The target is a hemerythrin-like domain-containing protein from Pseudomonadota: MQKTSELIWQDAQHQVLFEILDDIRKPDSGTAVIQRLLEYTQTHFTLEERYMELVNFPGREVHIRAHDHFRDEIEKLLMHDQQYDALFMGVISTYLTEWLKRHVLGIDKDLEAFILASSVK

The starting design is a 91-residue minibinder: RRAAVLAAIRSARSERLRQKYYALYFHFLAGAGDDGDELARRLERLENFPEHAARDPDFAFKVDFLQRVPGASEAEIKSLARGLRDVVRAQ

The predicted pose of the binder on its target:
Amino acid sequence: MQKTSELIWQDAQHQVLFEILDDIRKPDSGTAVIQRLLEYTQTHFTLEERYMELVNFPGREVHIRAHDHFRDEIEKLLMHDQQYDALFMGVISTYLTEWLKRHVLGIDKDLEAFILASSVK
Amino acid sequence: RRAAVLAAIRSARSERLRQKYYALYFHFLAGAGDDGDELARRLERLENFPEHAARDPDFAFKVDFLQRVPGASEAEIKSLARGLRDVVRAQ
Repeated sequence: MQKTSELIWQDAQHQVLFEILDDIRKPDSGTAVIQRLLEYTQTHFTLEERYMELVNFPGREVHIRAHDHFRDEIEKLLMHDQQYDALFMGVISTYLTEWLKRHVLGIDKDLEAFILASSVK
Repeated sequence: RRAAVLAAIRSARSERLRQKYYALYFHFLAGAGDDGDELARRLERLENFPEHAARDPDFAFKVDFLQRVPGASEAEIKSLARGLRDVVRAQ
């Protein structure tokens, strides 16, 4: 994925998320990779939400709602003990990747700009 | 009932048809679990989706996405939903 943020930690964490999403479409992927995605998603969103609090980000509620939506999409895949075949894994990887691209290039840019303008870095 | 739906999807004639079914399942059915009434209700919404899409932005987004990726027409979405609802009712 191309660079997504001037905040080194944010761009680095975005790249890890996109790598996990690519791993989902690889042969022999399974629910373990989906679990990895969920865990790293929570790690990443927790840090962003911490920054939103520290800088008193005015868009915090809307941004957290987007984070909750993405997490919910991942969680529904893990609600049931079942195996997914490679075709299904490709479908979910495509959707989640496109959603994440729009999120990091969209409303994440507002958060990035606010953090860069603040005394918190 | 969820198992029957997934079995029907896996038995689809072509990889492209299975891909469309899987996208439909992911977006609209996976969250219902094994609740047959909820599965049927969600499938009925898809059979009538233009009316529901006008009132529900999240539903509208998912339908629009399905029409672009993997690329199912409105008529095709309704047909897929009807087919899966028949599977749910046969349980």

The site combines a hydrophobic patch, including target Leu77, Leu87, Phe88, Val91, Ile92 and Tyr95, with polar and charged residues such as Glu73, Lys76, His80, Asp85, Glu98 and Arg102. The binder meets it mainly with helices 2 and 4, while helix 1 reaches the His80 loop. All structures and outcomes here are computed predictions, untested by experiment. Each candidate is made from, and compared with, the current lead, initially the starting design.

What happens when Y22P puts proline into binder helix 2? The change is expected to hurt badly. Tyr22 hydrogen-bonds to target Asp85 and rests against Leu87 and Phe88, whereas the proline candidate cannot be placed reliably on the target. Proline lacks the aromatic ring and hydroxyl, and may also distort the helix.

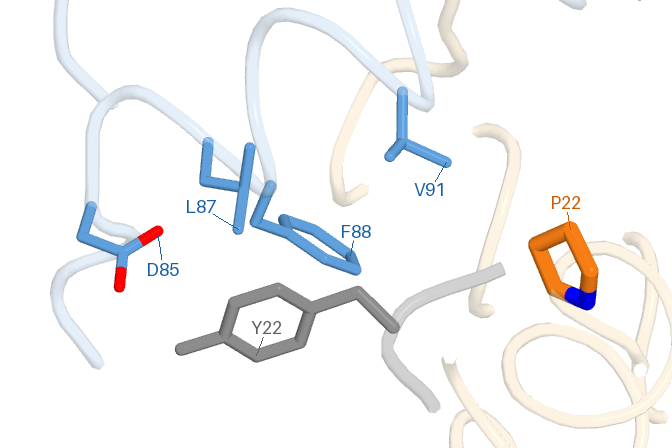
Y22P is laid onto the earlier design's pose, with the old side chain gray, the new one orange, and target Asp85, Leu87, Phe88 and Val91 blue. Throughout, dashed lines are the polar contacts of just the one model drawn; the discussion ignores those that don't recur across predictions.

How does A30I, farther along helix 2, fare? It is expected to help, and this candidate becomes the current lead. Ala30 only grazes target His80, while Ile30 lies against target Lys76 and Leu77. The larger side chain probably covers nonpolar surface that a methyl group leaves exposed.

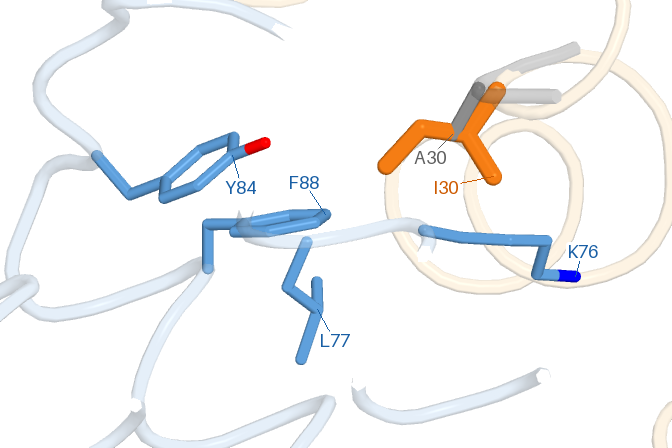
A30I is shown with target Lys76, Leu77, Tyr84 and Phe88.

What if F26G removes a ring from helix 2? This is expected to hurt. Phe26 contacts target Glu73, Leu77, Phe88, Ile92 and Tyr95 and has a backbone hydrogen bond with Lys76; glycine merely brushes the patch. New contacts elsewhere, including a hydrogen bond from binder Asp58 to target His69, apparently do not compensate in this sequence.

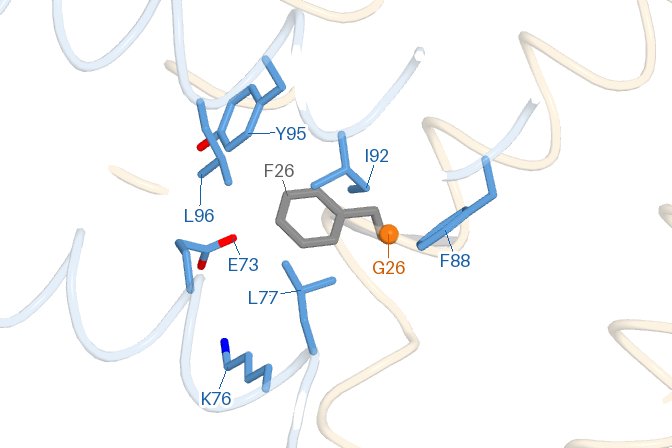
F26G is shown among target Glu73, Lys76, Leu77, Phe88, Ile92 and Tyr95.

How does a positive charge at binder position 22, Y22K, compare? It is expected to hurt severely. The tyrosine's contacts with target Asp85, Leu87, Phe88 and Val91 give way to an uncertain binding arrangement. Lysine could in principle pair with Asp85, but its flexible, charged chain seems a poor substitute for a ring on this patch.

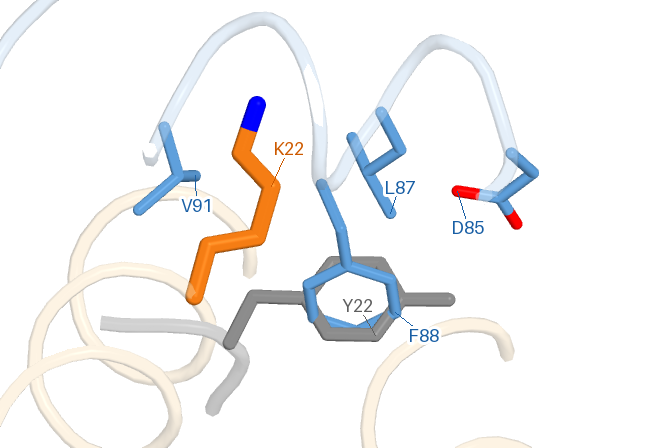
Y22K appears beside target Asp85, Leu87, Phe88 and Val91.

What comes of the helix 2 pair K20L/F26G? Together they are expected to hurt greatly. Lys20 has no consistent target partner, Phe26 spans the hydrophobic patch, and with both replaced no dependable complex emerges. The setback exceeds that of F26G alone, suggesting that K20L adds a cost here, though the contacts do not show why.

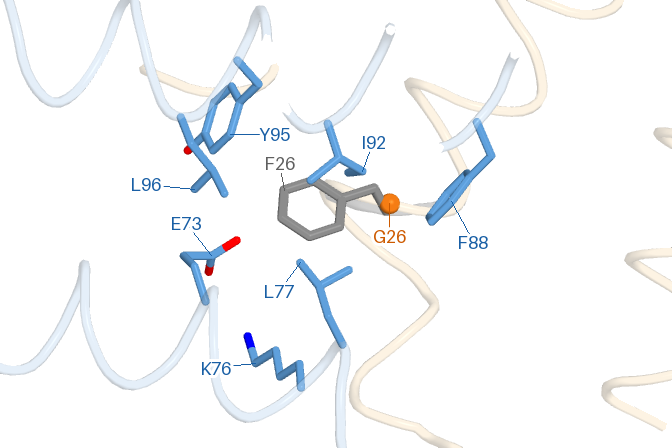
F26G, from K20L/F26G, is shown with target Leu77, Phe88, Ile92 and Tyr95.

What does Y22Q, a neutral polar replacement, do? The change is expected to hurt a great deal. Gln22 keeps target Phe88 but gives up the Asp85 hydrogen bond and the packing with Leu87 and Val91. Binder Arg18 forms a salt bridge with target Asp85, so engaging that acid from elsewhere appears insufficient.

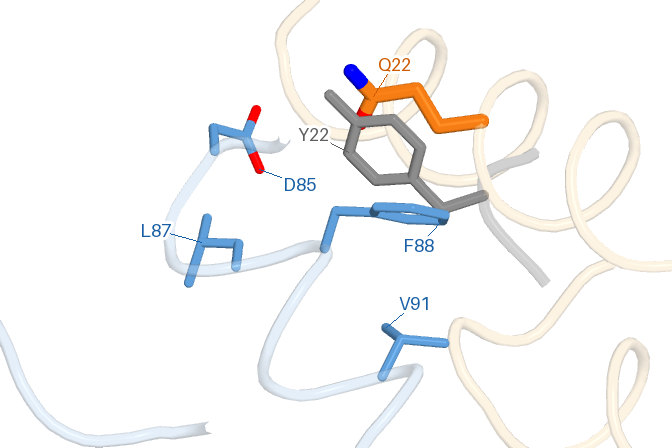
Y22Q is drawn with target Asp85, Leu87, Phe88 and Val91.

How does R2E/Y22G, which alters helices 1 and 2, perform? It is expected to hurt badly. Binder Arg2 hydrogen-bonds to target His80 and Tyr22 to target Asp85 in the current lead, but this candidate has no trustworthy placement. Losing the tyrosine is a plausible cause, although the two effects cannot be separated.

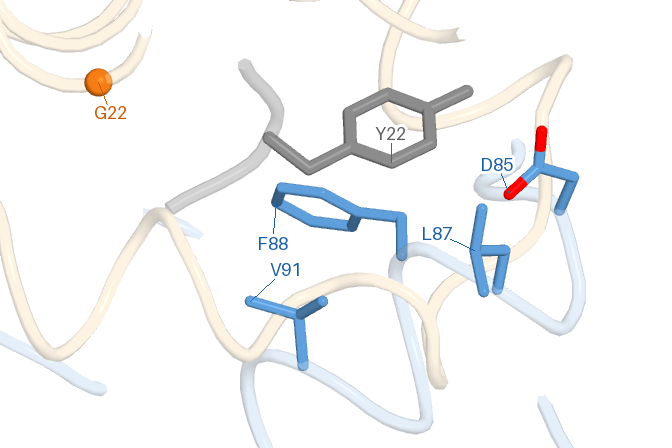
Y22G, from R2E/Y22G, is laid onto the earlier design's pose beside target Asp85, Leu87, Phe88 and Val91.

What follows when K62L removes a charge from helix 4? This is expected to hurt severely. Lys62 sits near the similarly charged target Lys76, and leucine removes that repulsion but finds no lasting contact. These contacts explain the result poorly. Lys62 does pair with target Glu73 in the starting design, so its charge may be useful on balance.

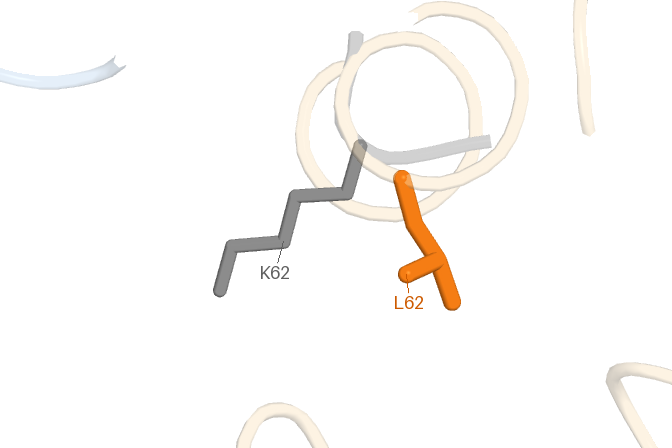
K62L is shown with the old binder laid onto the new pose and no target residue near enough to draw.

What about Y22D/F65L, replacing aromatics in helices 2 and 4? The pair is expected to hurt greatly. Binder Tyr22 lies by target Asp85, and Phe65 against target Tyr95 and Glu98; without them, the binder's position becomes uncertain. Asp22 might repel Asp85, but neither change is tested alone.

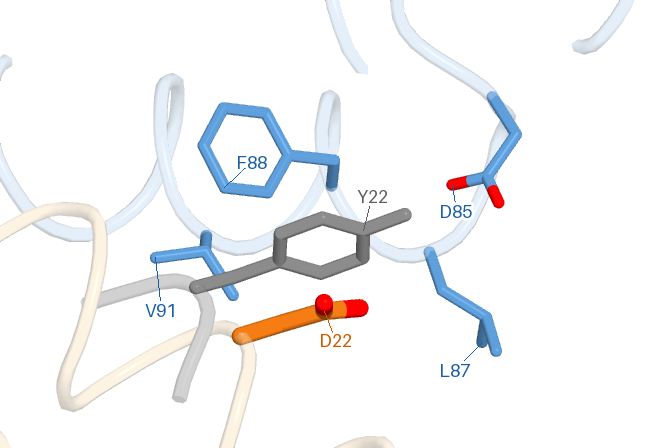
Y22D, from Y22D/F65L, appears with target Asp85, Leu87, Phe88 and Val91.

How does a more polar helix 4, F65Q/V69H, fare? It is expected to hurt. Gln65 retains target Tyr95 but loses Glu98, while His69 reaches target Thr94 and Glu98 where valine only skimmed Thr94. The histidine's contacts may not make up for the missing phenyl ring, though either change could be responsible.

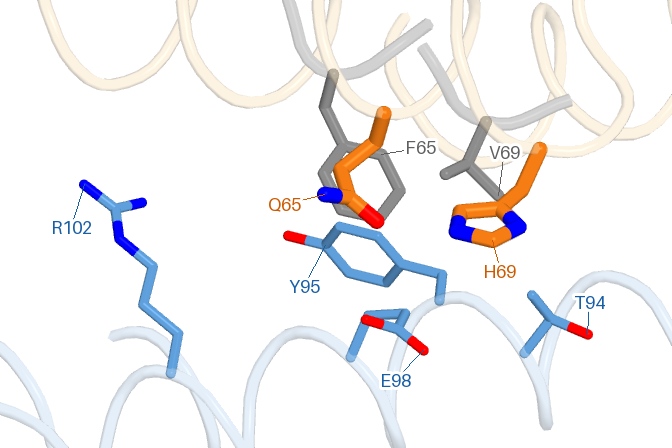
F65Q/V69H is shown with target Thr94, Tyr95, Glu98 and Arg102.

What if Y22M supplies a flexible hydrophobic side chain? The change is expected to hurt. Met22 preserves packing with target Leu87, Phe88 and Val91 but loses Asp85, and binder Glu15 and Gln19 lose contact with Leu87. The penalty is smaller than for proline, lysine or glutamine, suggesting that hydrophobic coverage supplies part of tyrosine's value.

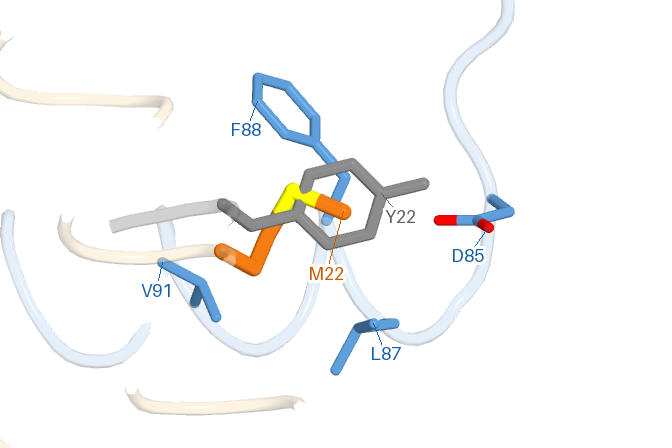
Y22M is drawn beside target Asp85, Leu87, Phe88 and Val91.

What is the effect of R2L in helix 1? It is expected to make little difference, so the current lead stays. Leu2 still touches target His80 without arginine's hydrogen bond, and binder Arg10 gains a hydrogen bond to the backbone of target Gln83. The bond to His80 seems dispensable.

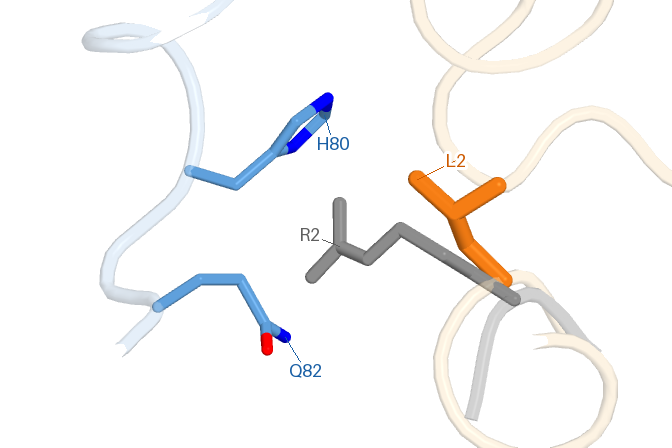
R2L is shown with target His80 and Gln82.

How does L6H, one turn along that helix, compare? This one is expected to hurt. Both leucine and histidine only graze target Gln82, so the local contacts offer no explanation. Elsewhere, the backbone hydrogen bond between binder Phe26 and target Lys76 disappears, which need not be the cause.

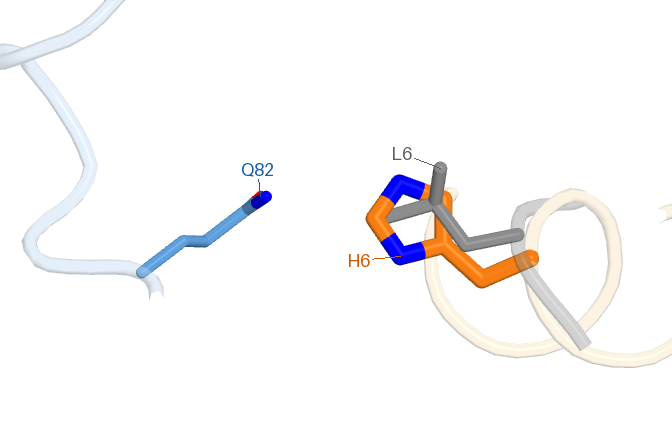
L6H appears next to target Gln82.

What happens when E15D shortens an acid in helix 2? The expected effect is neutral, and the change is not kept. Glu15 leans on target Leu87, which Asp15 hardly reaches. The backbone bond between binder Phe26 and target Lys76 is also lost, suggesting that neither interaction is decisive.

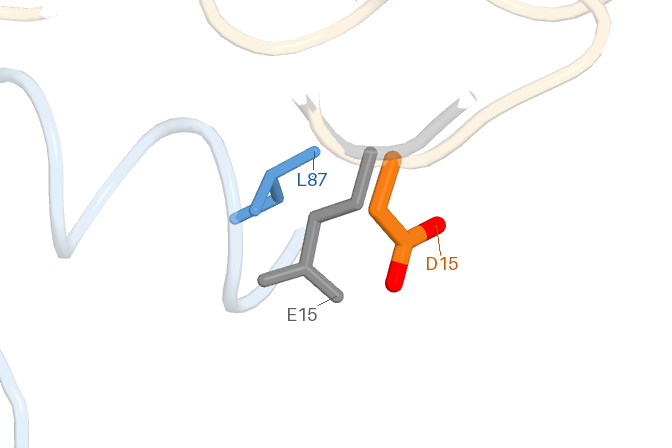
E15D is drawn with target Leu87.

What does H27L do in helix 2? It is expected to help, and it joins A30I in the current lead. Both side chains contact target Tyr95, but nonpolar leucine may be easier to bury against that ring. Binder Lys62 also gains contact with Tyr95, Phe65 reaches target Thr94, and Arg10 hydrogen-bonds to target Gln82, while Phe26 loses its backbone bond.

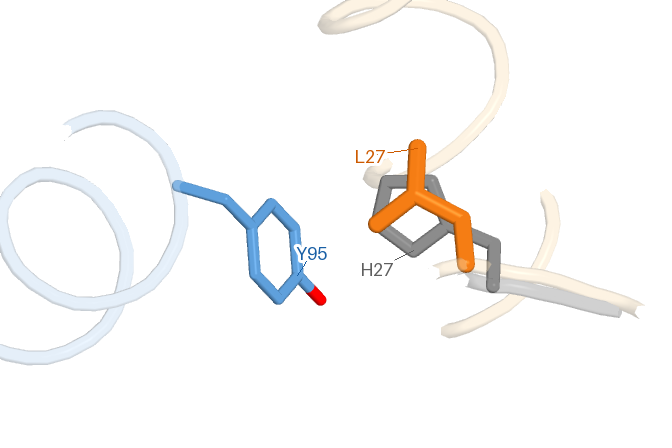
H27L is shown against target Tyr95.

How does added bulk from A23V, also in helix 2, turn out? It is expected to hurt. Val23 packs against target Val91, which alanine only brushed, but hydrogen bonds from binder Tyr22 to target Asp85 and from binder Arg10 to target Gln82 vanish. The branched side chain may nudge the surfaces out of alignment.

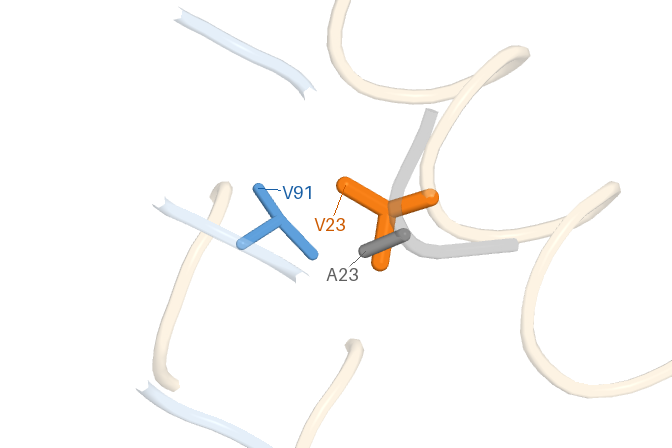
A23V appears beside target Val91.

What results from L6V/F65M, in helices 1 and 4? The combination is expected to hurt. Val6 loses leucine's faint contact with target Gln82, and binder Arg10 loses its hydrogen bond there. Met65 keeps target Tyr95 and Glu98 but not Thr94. Reduced contact in either region could account for the decline.

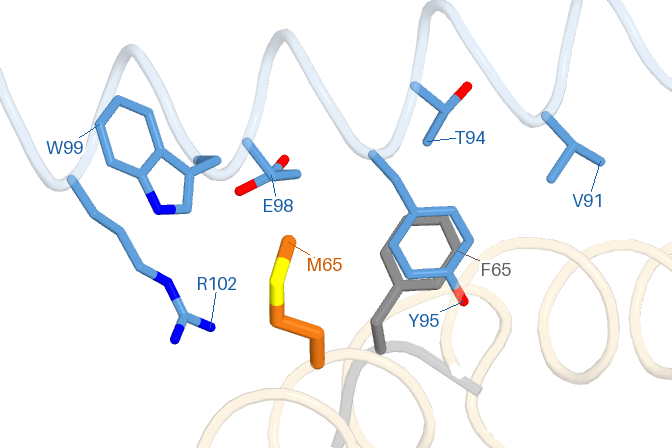
F65M, from L6V/F65M, is shown with target Val91, Thr94, Tyr95, Glu98, Trp99 and Arg102.

What if I30A restores alanine now that binder Leu27 is present? The reversal is expected to hurt. Ile30 here contacts target Lys76 and His80, while alanine keeps only Lys76. Binder Phe26 regains its backbone bond, but Tyr22 loses target Asp85. Isoleucine's longer reach thus appears useful in both backgrounds.

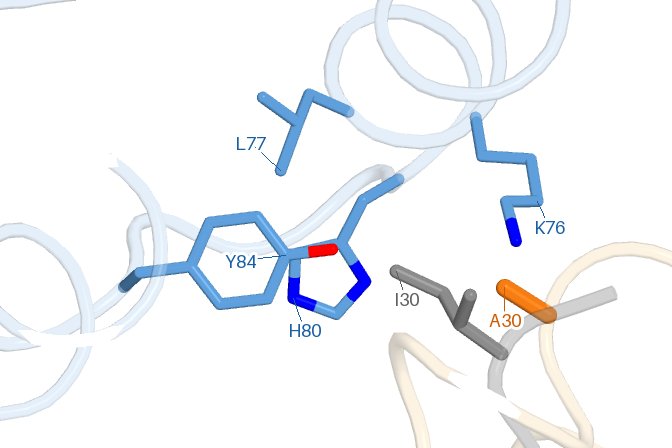
I30A is drawn with target Lys76, Leu77, His80 and Tyr84.

How does the helix 2 pair Q19E/F26G fare? It is expected to help, and both changes enter the current lead. Glu19 keeps glutamine's contact with target Leu87 and adds Val91. Gly26 only skims target Phe88 and Ile92, where phenylalanine covered those residues, Leu77 and Tyr95. Binder Ile30 gains target Tyr84, and Arg2 replaces Arg10 in hydrogen-bonding to target Gln82.

Removing the ring may let the helix settle differently. However, F26G alone was unfavorable before H27L, and Q19E is never tested separately, so neither change can take the credit.

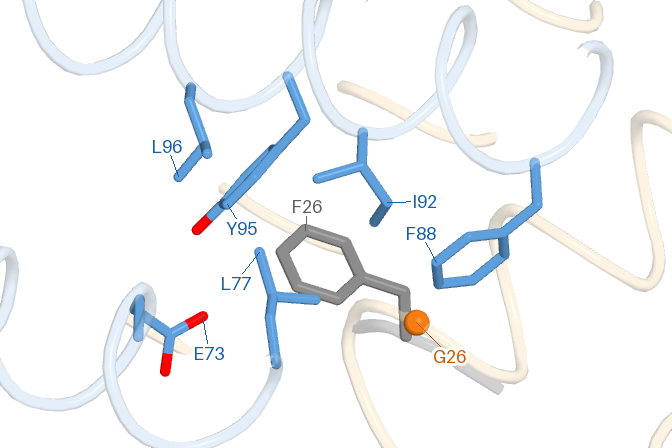
F26G, from Q19E/F26G, is shown with target Glu73, Leu77, Phe88, Ile92, Tyr95 and Leu96.

The best design overall carries Q19E/F26G/H27L/A30I, and its predicted interface is confident and far better than the starting one: RRAAVLAAIRSARSERLREKYYALYGLFLIGAGDDGDELARRLERLENFPEHAARDPDFAFKVDFLQRVPGASEAEIKSLARGLRDVVRAQ

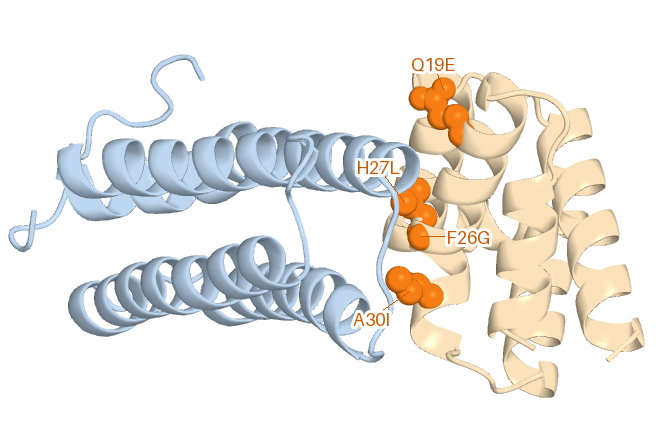
The final complex shows the target in pale blue and the binder in pale orange, with side chains that differ from the start as orange spheres.

Against this target, the predictions favor hydrophobic packing from two helices, supported by polar contacts. The clearest preference is for tyrosine at binder position 22, covering target Leu87 and Phe88 while hydrogen-bonding to Asp85. Helix 2 also does better with leucine at 27 against target Tyr95, isoleucine at 30 against target Lys76, Leu77 and Tyr84, and a small alanine at 23. Position 26 depends on context: glycine is favored only in the candidate that also has Glu19 and Leu27.

On helix 4, the favored design keeps Phe61 and Phe65 around target Tyr95 and Glu98, with salt bridges from binder Lys62 to target Glu73 and from binder Arg68 to target Glu98. Phe61 and Arg68 are never varied, and the case for Phe65 rests on paired changes. The binder tolerates leucine at 2 and aspartate at 15. The predictions argue against replacing its Tyr22, exchanging Lys62 for leucine or enlarging Ala23 to valine, and, less firmly, against giving up Leu6 or the ring of Phe65.